Designing a small binder for a bacterial toxin 50 domain

The target is a bacterial protein containing a toxin 50 domain.

Target sequence: MIGARISNKQLRHIKDRQEWIQRGQGSYMESMDDAQKVLDAMHSGDANILGRTKQGHLVVEYDGVTGFNNNPVAGFTDQSTNVFMIKGTAKPSVVPTSPTWKQQ

Starting sequence of the helical, 76-residue binder: MEFDEEQEELLEQLLRRLSPEEAAEFFRALLRAFPRGDYPGAYRIYRIFARRFGNEEQRQQLADIWDDFLDEDDDD

The predicted pose of the binder on its target:
């Protein structure tokens, strides 16, 4: 049962926040509002459920928000995506991932 | 914890023998064994794994494991 409100842990995935910089950067969204929109769309049924990662994170697709898959060590730099992992349960956060993500 | 050059060479030799699936599970296990807060050491390991896999899907899998490692420290 995933909570309705984006947690402050989301700041680790918001571009240019100290929390994002201090975690070592990585995948990001442009604002907390964008993350909340994705979470709202997941709860309302407006997002497309693609599956779950092996770690159990729900993966959704939602065209209303663009996020950025950014992991330069792995070869991904500011890659636009509408595919998101939902991490956590009581304290959810939204983390962009590959636009071609497939259930493994 | 630190990975000296000798340990890095051994890791690289091992990775040449592993399938992508085995490498991903090994990466997960290595990160779990790392002392909390030793991010430079863990990052070095991530770079080694990422260099050995050219397939885009495999690299995304490593990136997702790395992100979970970074996020896991704050999700009690």
């Amino acid at each position: 049962m995933i909570g309705a409100r984006i947690s402050n842990k989301q700041l680790r995935h918001i571009k240019d926040r100290q929390e994002w910089i201090q975690r070592g950067q990585g995948s990001y969204m442009e604002s907390m509002d964008d993350a909340q929109k994705v979470l709202d769309a997941m709860h309302s049924g407006d997002a497309n459920i693609l599956g779950r990662t092996k770690q159990g994170h729900l993966v959704v697709e939602y065209d209303g928000v663009t996020g950025f898959n950014n992991n330069p060590v792995a070869g991904f730099t500011d890659q636009s995506t509408n595919v998101f992992m939902i991490k956590g349960t009581a304290k959810p956060s939204v983390v962009p991932t590959s636009p071609t993500w497939k259930q493994q | 914890m630190e990975f000296d050059e000798e340990q890095e060479e051994l890791l690289e030799q091992l990775l040449r023998r592993l399938s992508p699936e085995e490498a991903a599970e090994f990466f997960r296990a290595l990160l779990r064994a790392f002392p909390r807060g030793d991010y430079p050491g863990a990052y070095r390991i991530y770079r080694i794994f990422a260099r050995r896999f050219g397939n885009e899907e495999q690299r995304q899998q490593l990136a997702d494991i790395w992100d979970d490692f970074l996020d896991e420290d704050d999700d009690d």

The target's site includes basic residues (K9, R12, R23, K54, K87) and a more hydrophobic stretch around V73, A74 and F76. Structures and outcomes all come from computer prediction, with no experiment to confirm them. Each trial makes a swap in the baseline, the best binder so far.

Problem 1. D67N replaces a binder aspartate in helix 4 that forms a salt bridge with target R23. Is predicted binding stronger or weaker?

Solution. Weaker. N67 hydrogen-bonds through its backbone to target K87, but the bridge is gone, and binder D71 loses its hold on target R12 and R23. New contacts by binder L70 and D74 do not compensate, suggesting that the charge matters.

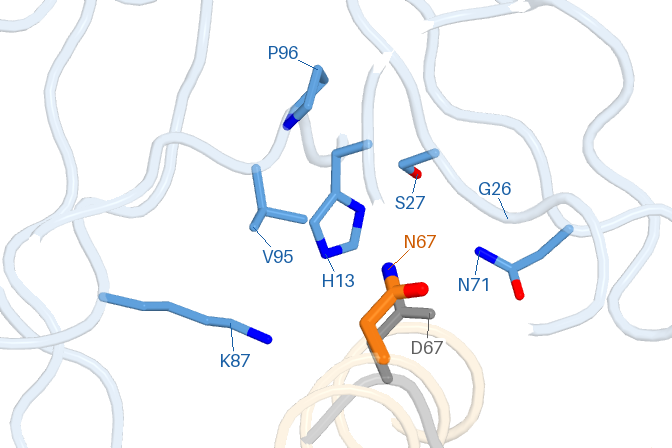
D67N, with the old side chain gray, the new one orange, and target residues including H13, N71 and K87 blue. Dashes in these pictures mark polar contacts in a single prediction; the text counts only contacts that most of the models share.

Problem 2. Binder R51, in helix 3, has no steady target contact. True or false: R51K is predicted to favor binding.

Solution. False; it is about unchanged. Lysine keeps the positive charge and likewise makes no lasting contact.

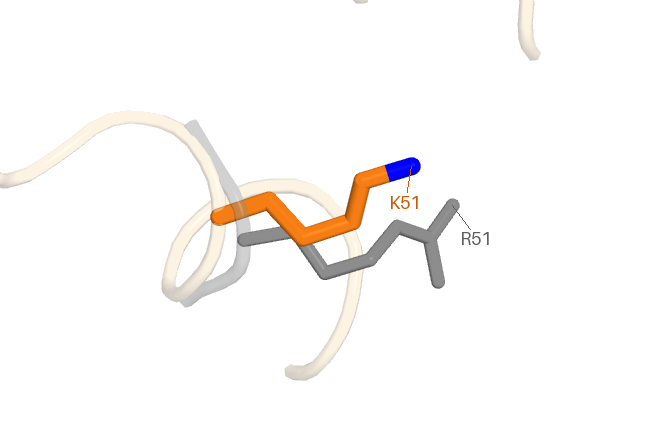
R51K, with no target residue near enough to draw.

Problem 3. Binder D64, in helix 4, rests against target M85. Does D64S leave the target bound more firmly in the model?

Solution. No, about as firmly. The shorter serine leaves M85 and only grazes target T97, a loss this baseline seems to tolerate.

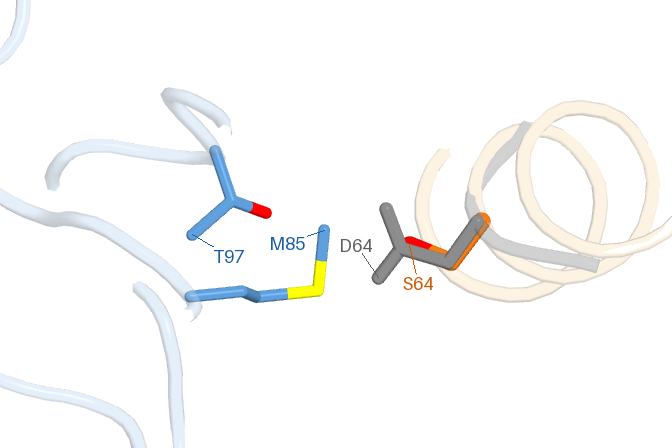
D64S with target M85 and T97.

Problem 4. D67F puts an aromatic ring in place of the binder aspartate paired with target R23. Pick the word for predicted binding: stronger or weaker?

Solution. Much weaker. The model cannot place this binder with confidence, so its contacts are unknown. A bulky, uncharged ring probably suits this basic patch poorly.

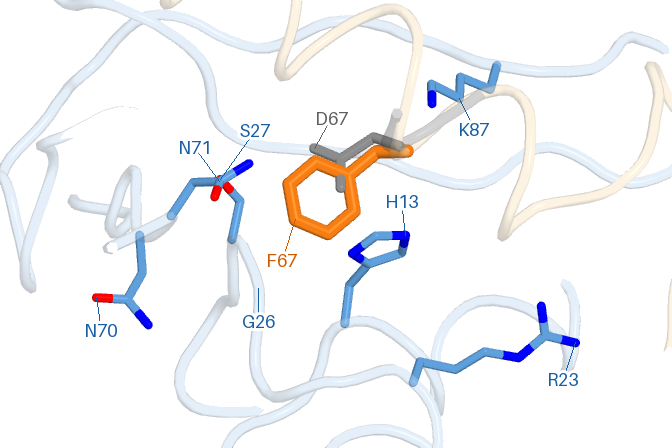
D67F with target residues including H13, R23 and K87.

Problem 5. Binder D71, in helix 4, forms salt bridges with target R23 and K87 and hydrogen bonds with R12 and H13. True or false: D71E should favor binding in the model.

Solution. False; it disfavors binding. E71 bridges to R12 and keeps the H13 bond, but loses both original bridges, and binder D67 loses its bridge to R23. The charge is unchanged, so the extra length likely upsets the network.

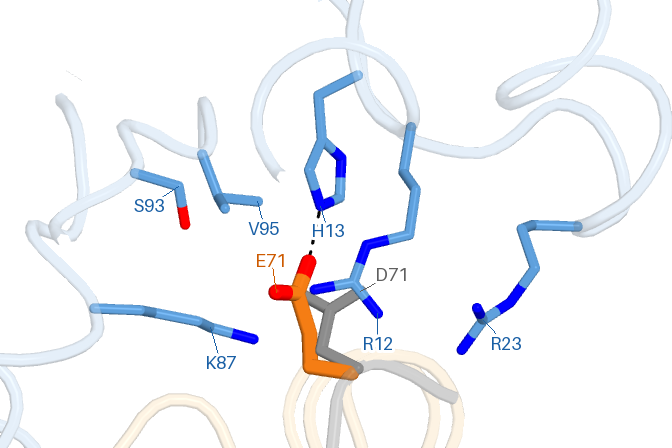
D71E with target residues including R12, H13, R23 and K87.

Problem 6. Binder D73, in helix 4, makes no lasting contact with the target. With D73I, is the target predicted to be held more firmly?

Solution. Yes, and D73I joins the baseline. I73 makes no steady contact either, but new salt bridges link binder D67, D74 and D75 to target K87, R23 and R12, respectively, while binder D71 gives up hydrogen bonds to R12 and H13. Removing one charge from a crowded acidic tail may help its neighbors settle against the target.

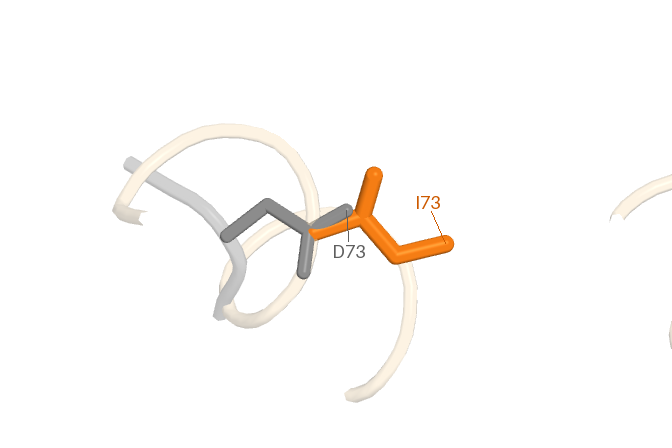
D73I, with no target residue close enough to show.

Problem 7. Binder D67 now bridges to both target R23 and K87, and its backbone hydrogen-bonds to R23. Does D67N make computed binding stronger or weaker here?

Solution. Much weaker. N67 only brushes target S27, N71, K87 and V95. Asparagine is nearly the same shape as aspartate, so the missing charge is the likely cause, perhaps costlier now that it serves both partners.

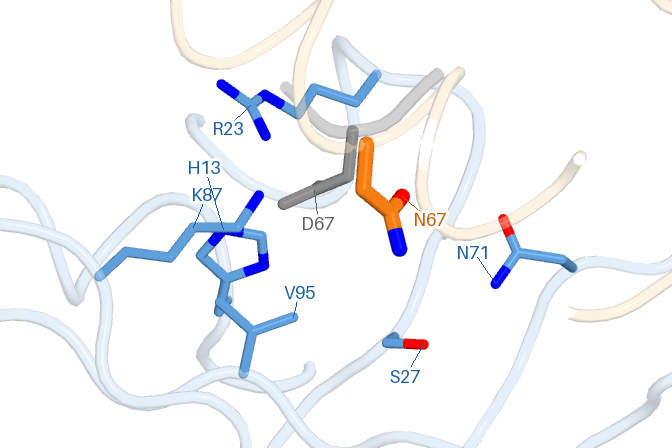
D67N with target residues including R23, N71 and K87.

Problem 8. Binder Q61, in helix 4, lightly touches target Q104. True or false: Q61E is expected to favor binding.

Solution. False; there is little difference. E61 gains a salt bridge to target K54 while binder E21 loses its own, so one bridge apparently just replaces another.

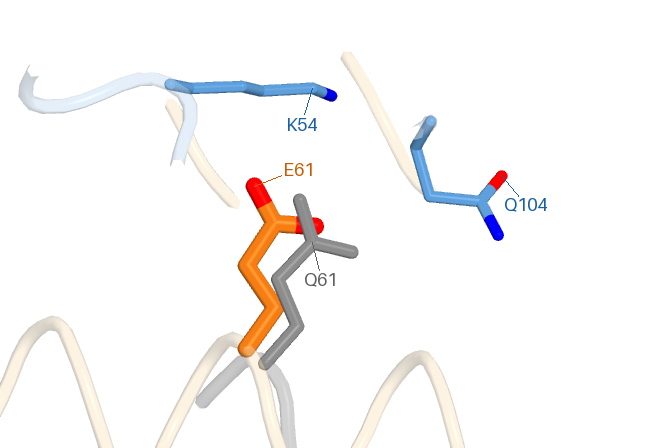
Q61E with target K54 and Q104.

Problem 9. Binder E56, in helix 4, lies against target F76. Would E56I give a firmer predicted hold?

Solution. No, about the same. Isoleucine also lies against F76, and its greater hydrophobicity brings no evident benefit.

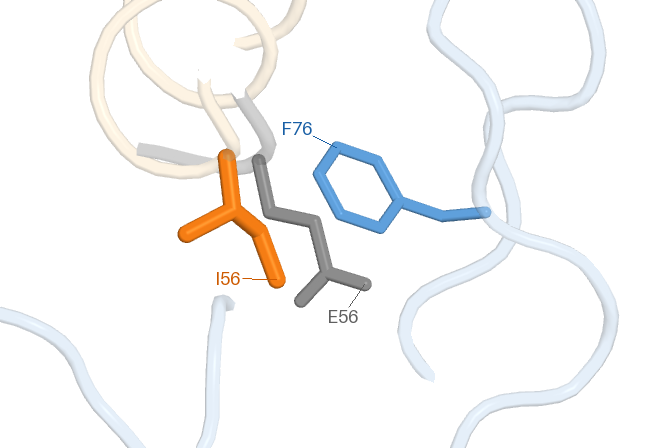
E56I with target F76.

Problem 10. Binder L70, in helix 4, packs against target R23. Is modelled binding stronger or weaker with L70W?

Solution. Weaker. W70 still packs against R23, and binder D71 regains hydrogen bonds to target R12 and H13. These contacts do not explain the drop, though the large ring may fit less well than leucine.

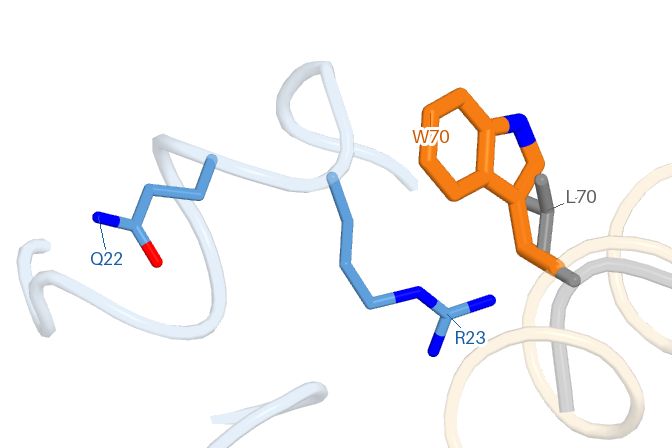
L70W with target Q22 and R23.

Problem 11. Q61T shortens the binder glutamine that grazes target Q104. True or false: the prediction is for better binding.

Solution. False; binding is essentially unaffected. Threonine grazes Q104 too, suggesting that this position contributes little.

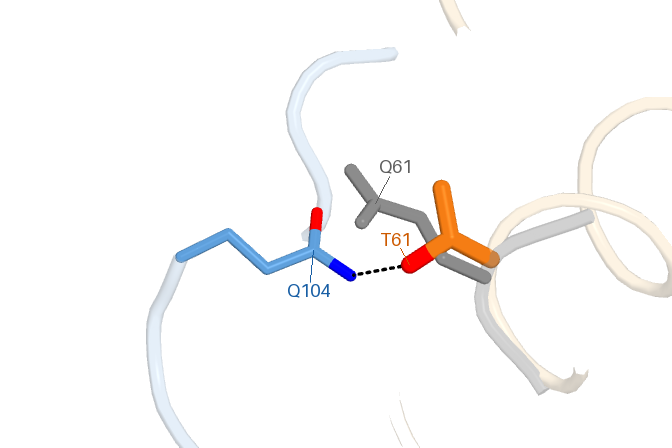
Q61T with target Q104.

Problem 12. Binder Q60, in helix 4, hydrogen-bonds to target N69 and T97 and packs against F76 and S98. Does Q60V tighten the computed grip?

Solution. No, it stays about level. Valine loses the hydrogen bonds but keeps the packing, and binder D68 gains contact with target Q55. Those bonds appear dispensable.

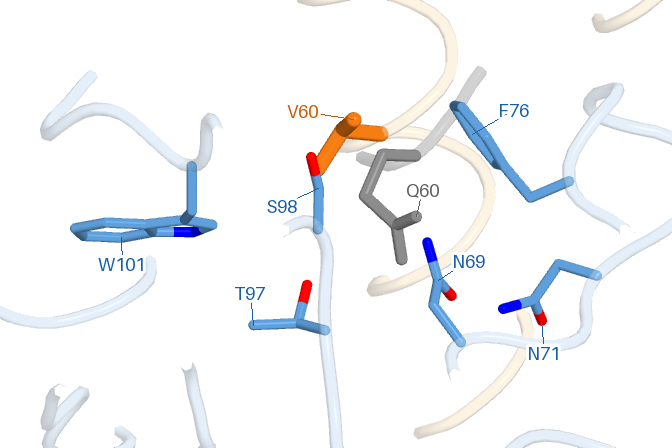
Q60V with target residues including N69, F76, T97 and S98.

Problem 13. R28G removes a side chain in binder helix 2 that leans on target Q55. Stronger or weaker predicted binding?

Solution. Neither; about equal. Glycine has no steady contact, so the touch on Q55 probably adds little.

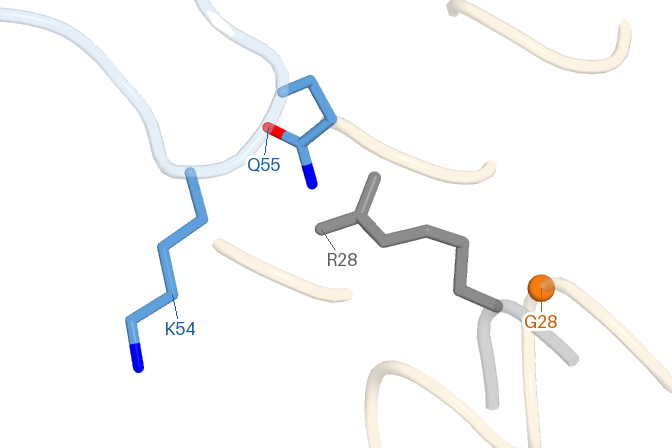
R28G with target K54 and Q55.

Problem 14. Binder Y43, in helix 3, sits against target V73. True or false: Y43I would favor binding in the model.

Solution. False; it hardly changes. Isoleucine only skims V73, but binder Y46, R47 and A50 also surround that valine and may be enough.

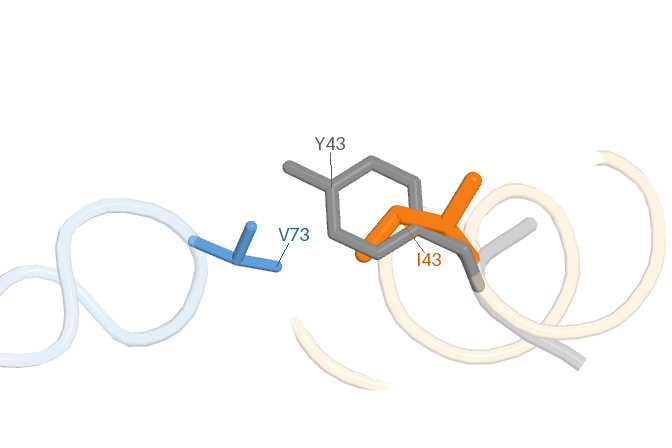
Y43I with target V73.

Problem 15. E56D shortens the binder glutamate resting on target F76. Is the target then predicted to be bound more firmly?

Solution. No, just about as firmly. Aspartate still reaches F76. With isoleucine also tolerated, neither charge nor exact shape seems important here.

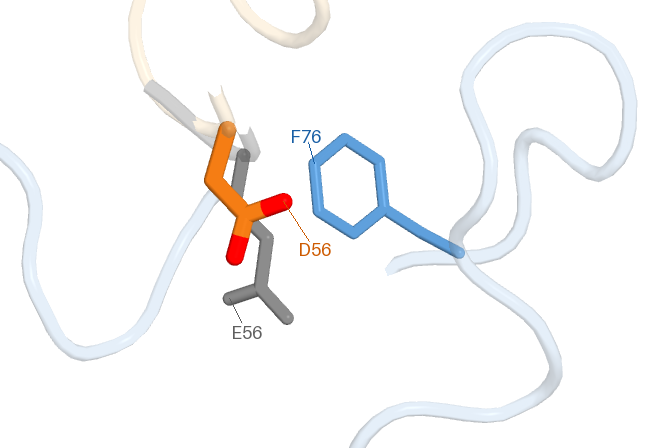
E56D with target F76.

Problem 16. Binder D64 still rests against target M85 in the baseline carrying D73I. Does D64S now make predicted binding stronger or weaker?

Solution. Weaker. Serine again only grazes target T97, but this time the bridges from binder D67 to target K87 and binder D74 to target R23 disappear, despite new contacts by binder Y46 and D71. D64 may support the arrangement that came with D73I, which would explain why the same swap was harmless earlier.

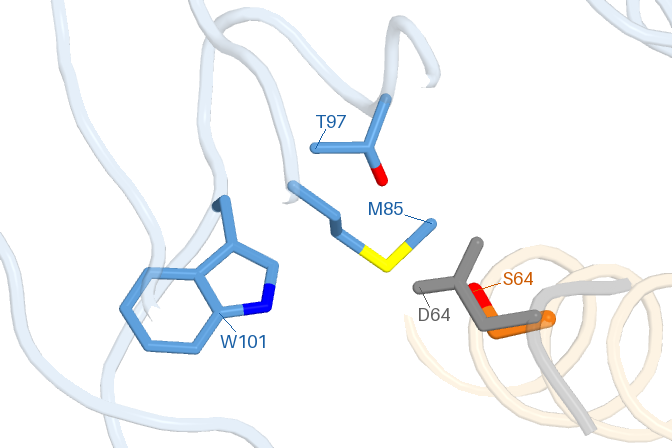
D64S with target M85, T97 and W101.

Problem 17. Binder A24, in helix 2, has no steady contact with the target. True or false: A24L is predicted to favor binding.

Solution. True, and A24L is carried into the baseline. L24 has no steady contact either, so the interface does not explain the gain. Leucine might steady the binder's own fold, but that is a guess.

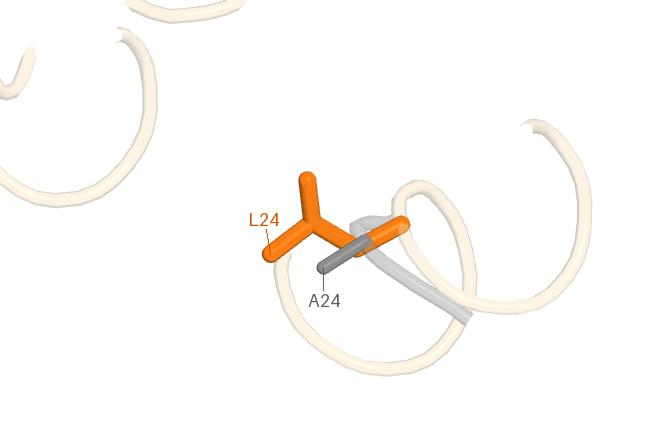
A24L, with no target residue within drawing range.

Problem 18. L70N puts a polar amide in place of the binder leucine lying against target R23. Does the model show the target held more firmly?

Solution. No, less firmly. N70 hydrogen-bonds with R23, and binder D64 and D71 gain hydrogen bonds, but salt bridges from binder D67 to R23 and binder D71 to target R12 are lost. Since tryptophan also fares worse, leucine's moderate, hydrophobic shape may best position R23 for the nearby acids.

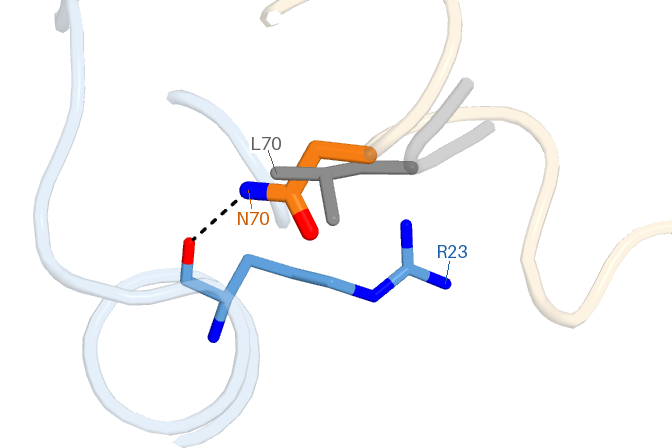
L70N with target R23.

The best design combines D73I and A24L and is predicted to bind far better than the starting binder, with a confidently modelled interface.

Final sequence: MEFDEEQEELLEQLLRRLSPEEALEFFRALLRAFPRGDYPGAYRIYRIFARRFGNEEQRQQLADIWDDFLDEIDDD

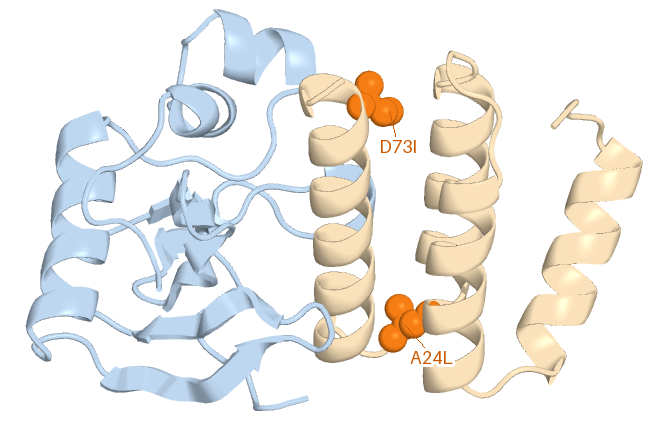
The final complex, with the target pale blue, the binder pale orange, and the side chains changed from the start as orange spheres.

The predictions favor a binder whose fourth helix presents aspartates to the target's basic patch. Binder D67 and D71 are central, both bridging to target R23 and K87, with D71 also reaching R12. Binder D68, D74 and D75 extend this network, though none is swapped here. Leucine is preferred at binder position 70, against target R23, and aspartate at 64, against target M85, once I73 is present. Avoid neutral or bulky replacements at 67, a longer acid at 71, and tryptophan or asparagine at 70.

The binder also covers target V73 and F76, but the swaps tried at binder positions 43, 56 and 60 barely alter predicted binding, as do those at 28, 51 and 61. Both predicted gains come from hydrophobic side chains with no steady target contact, I73 and L24, so positions outside the interface deserve attention too.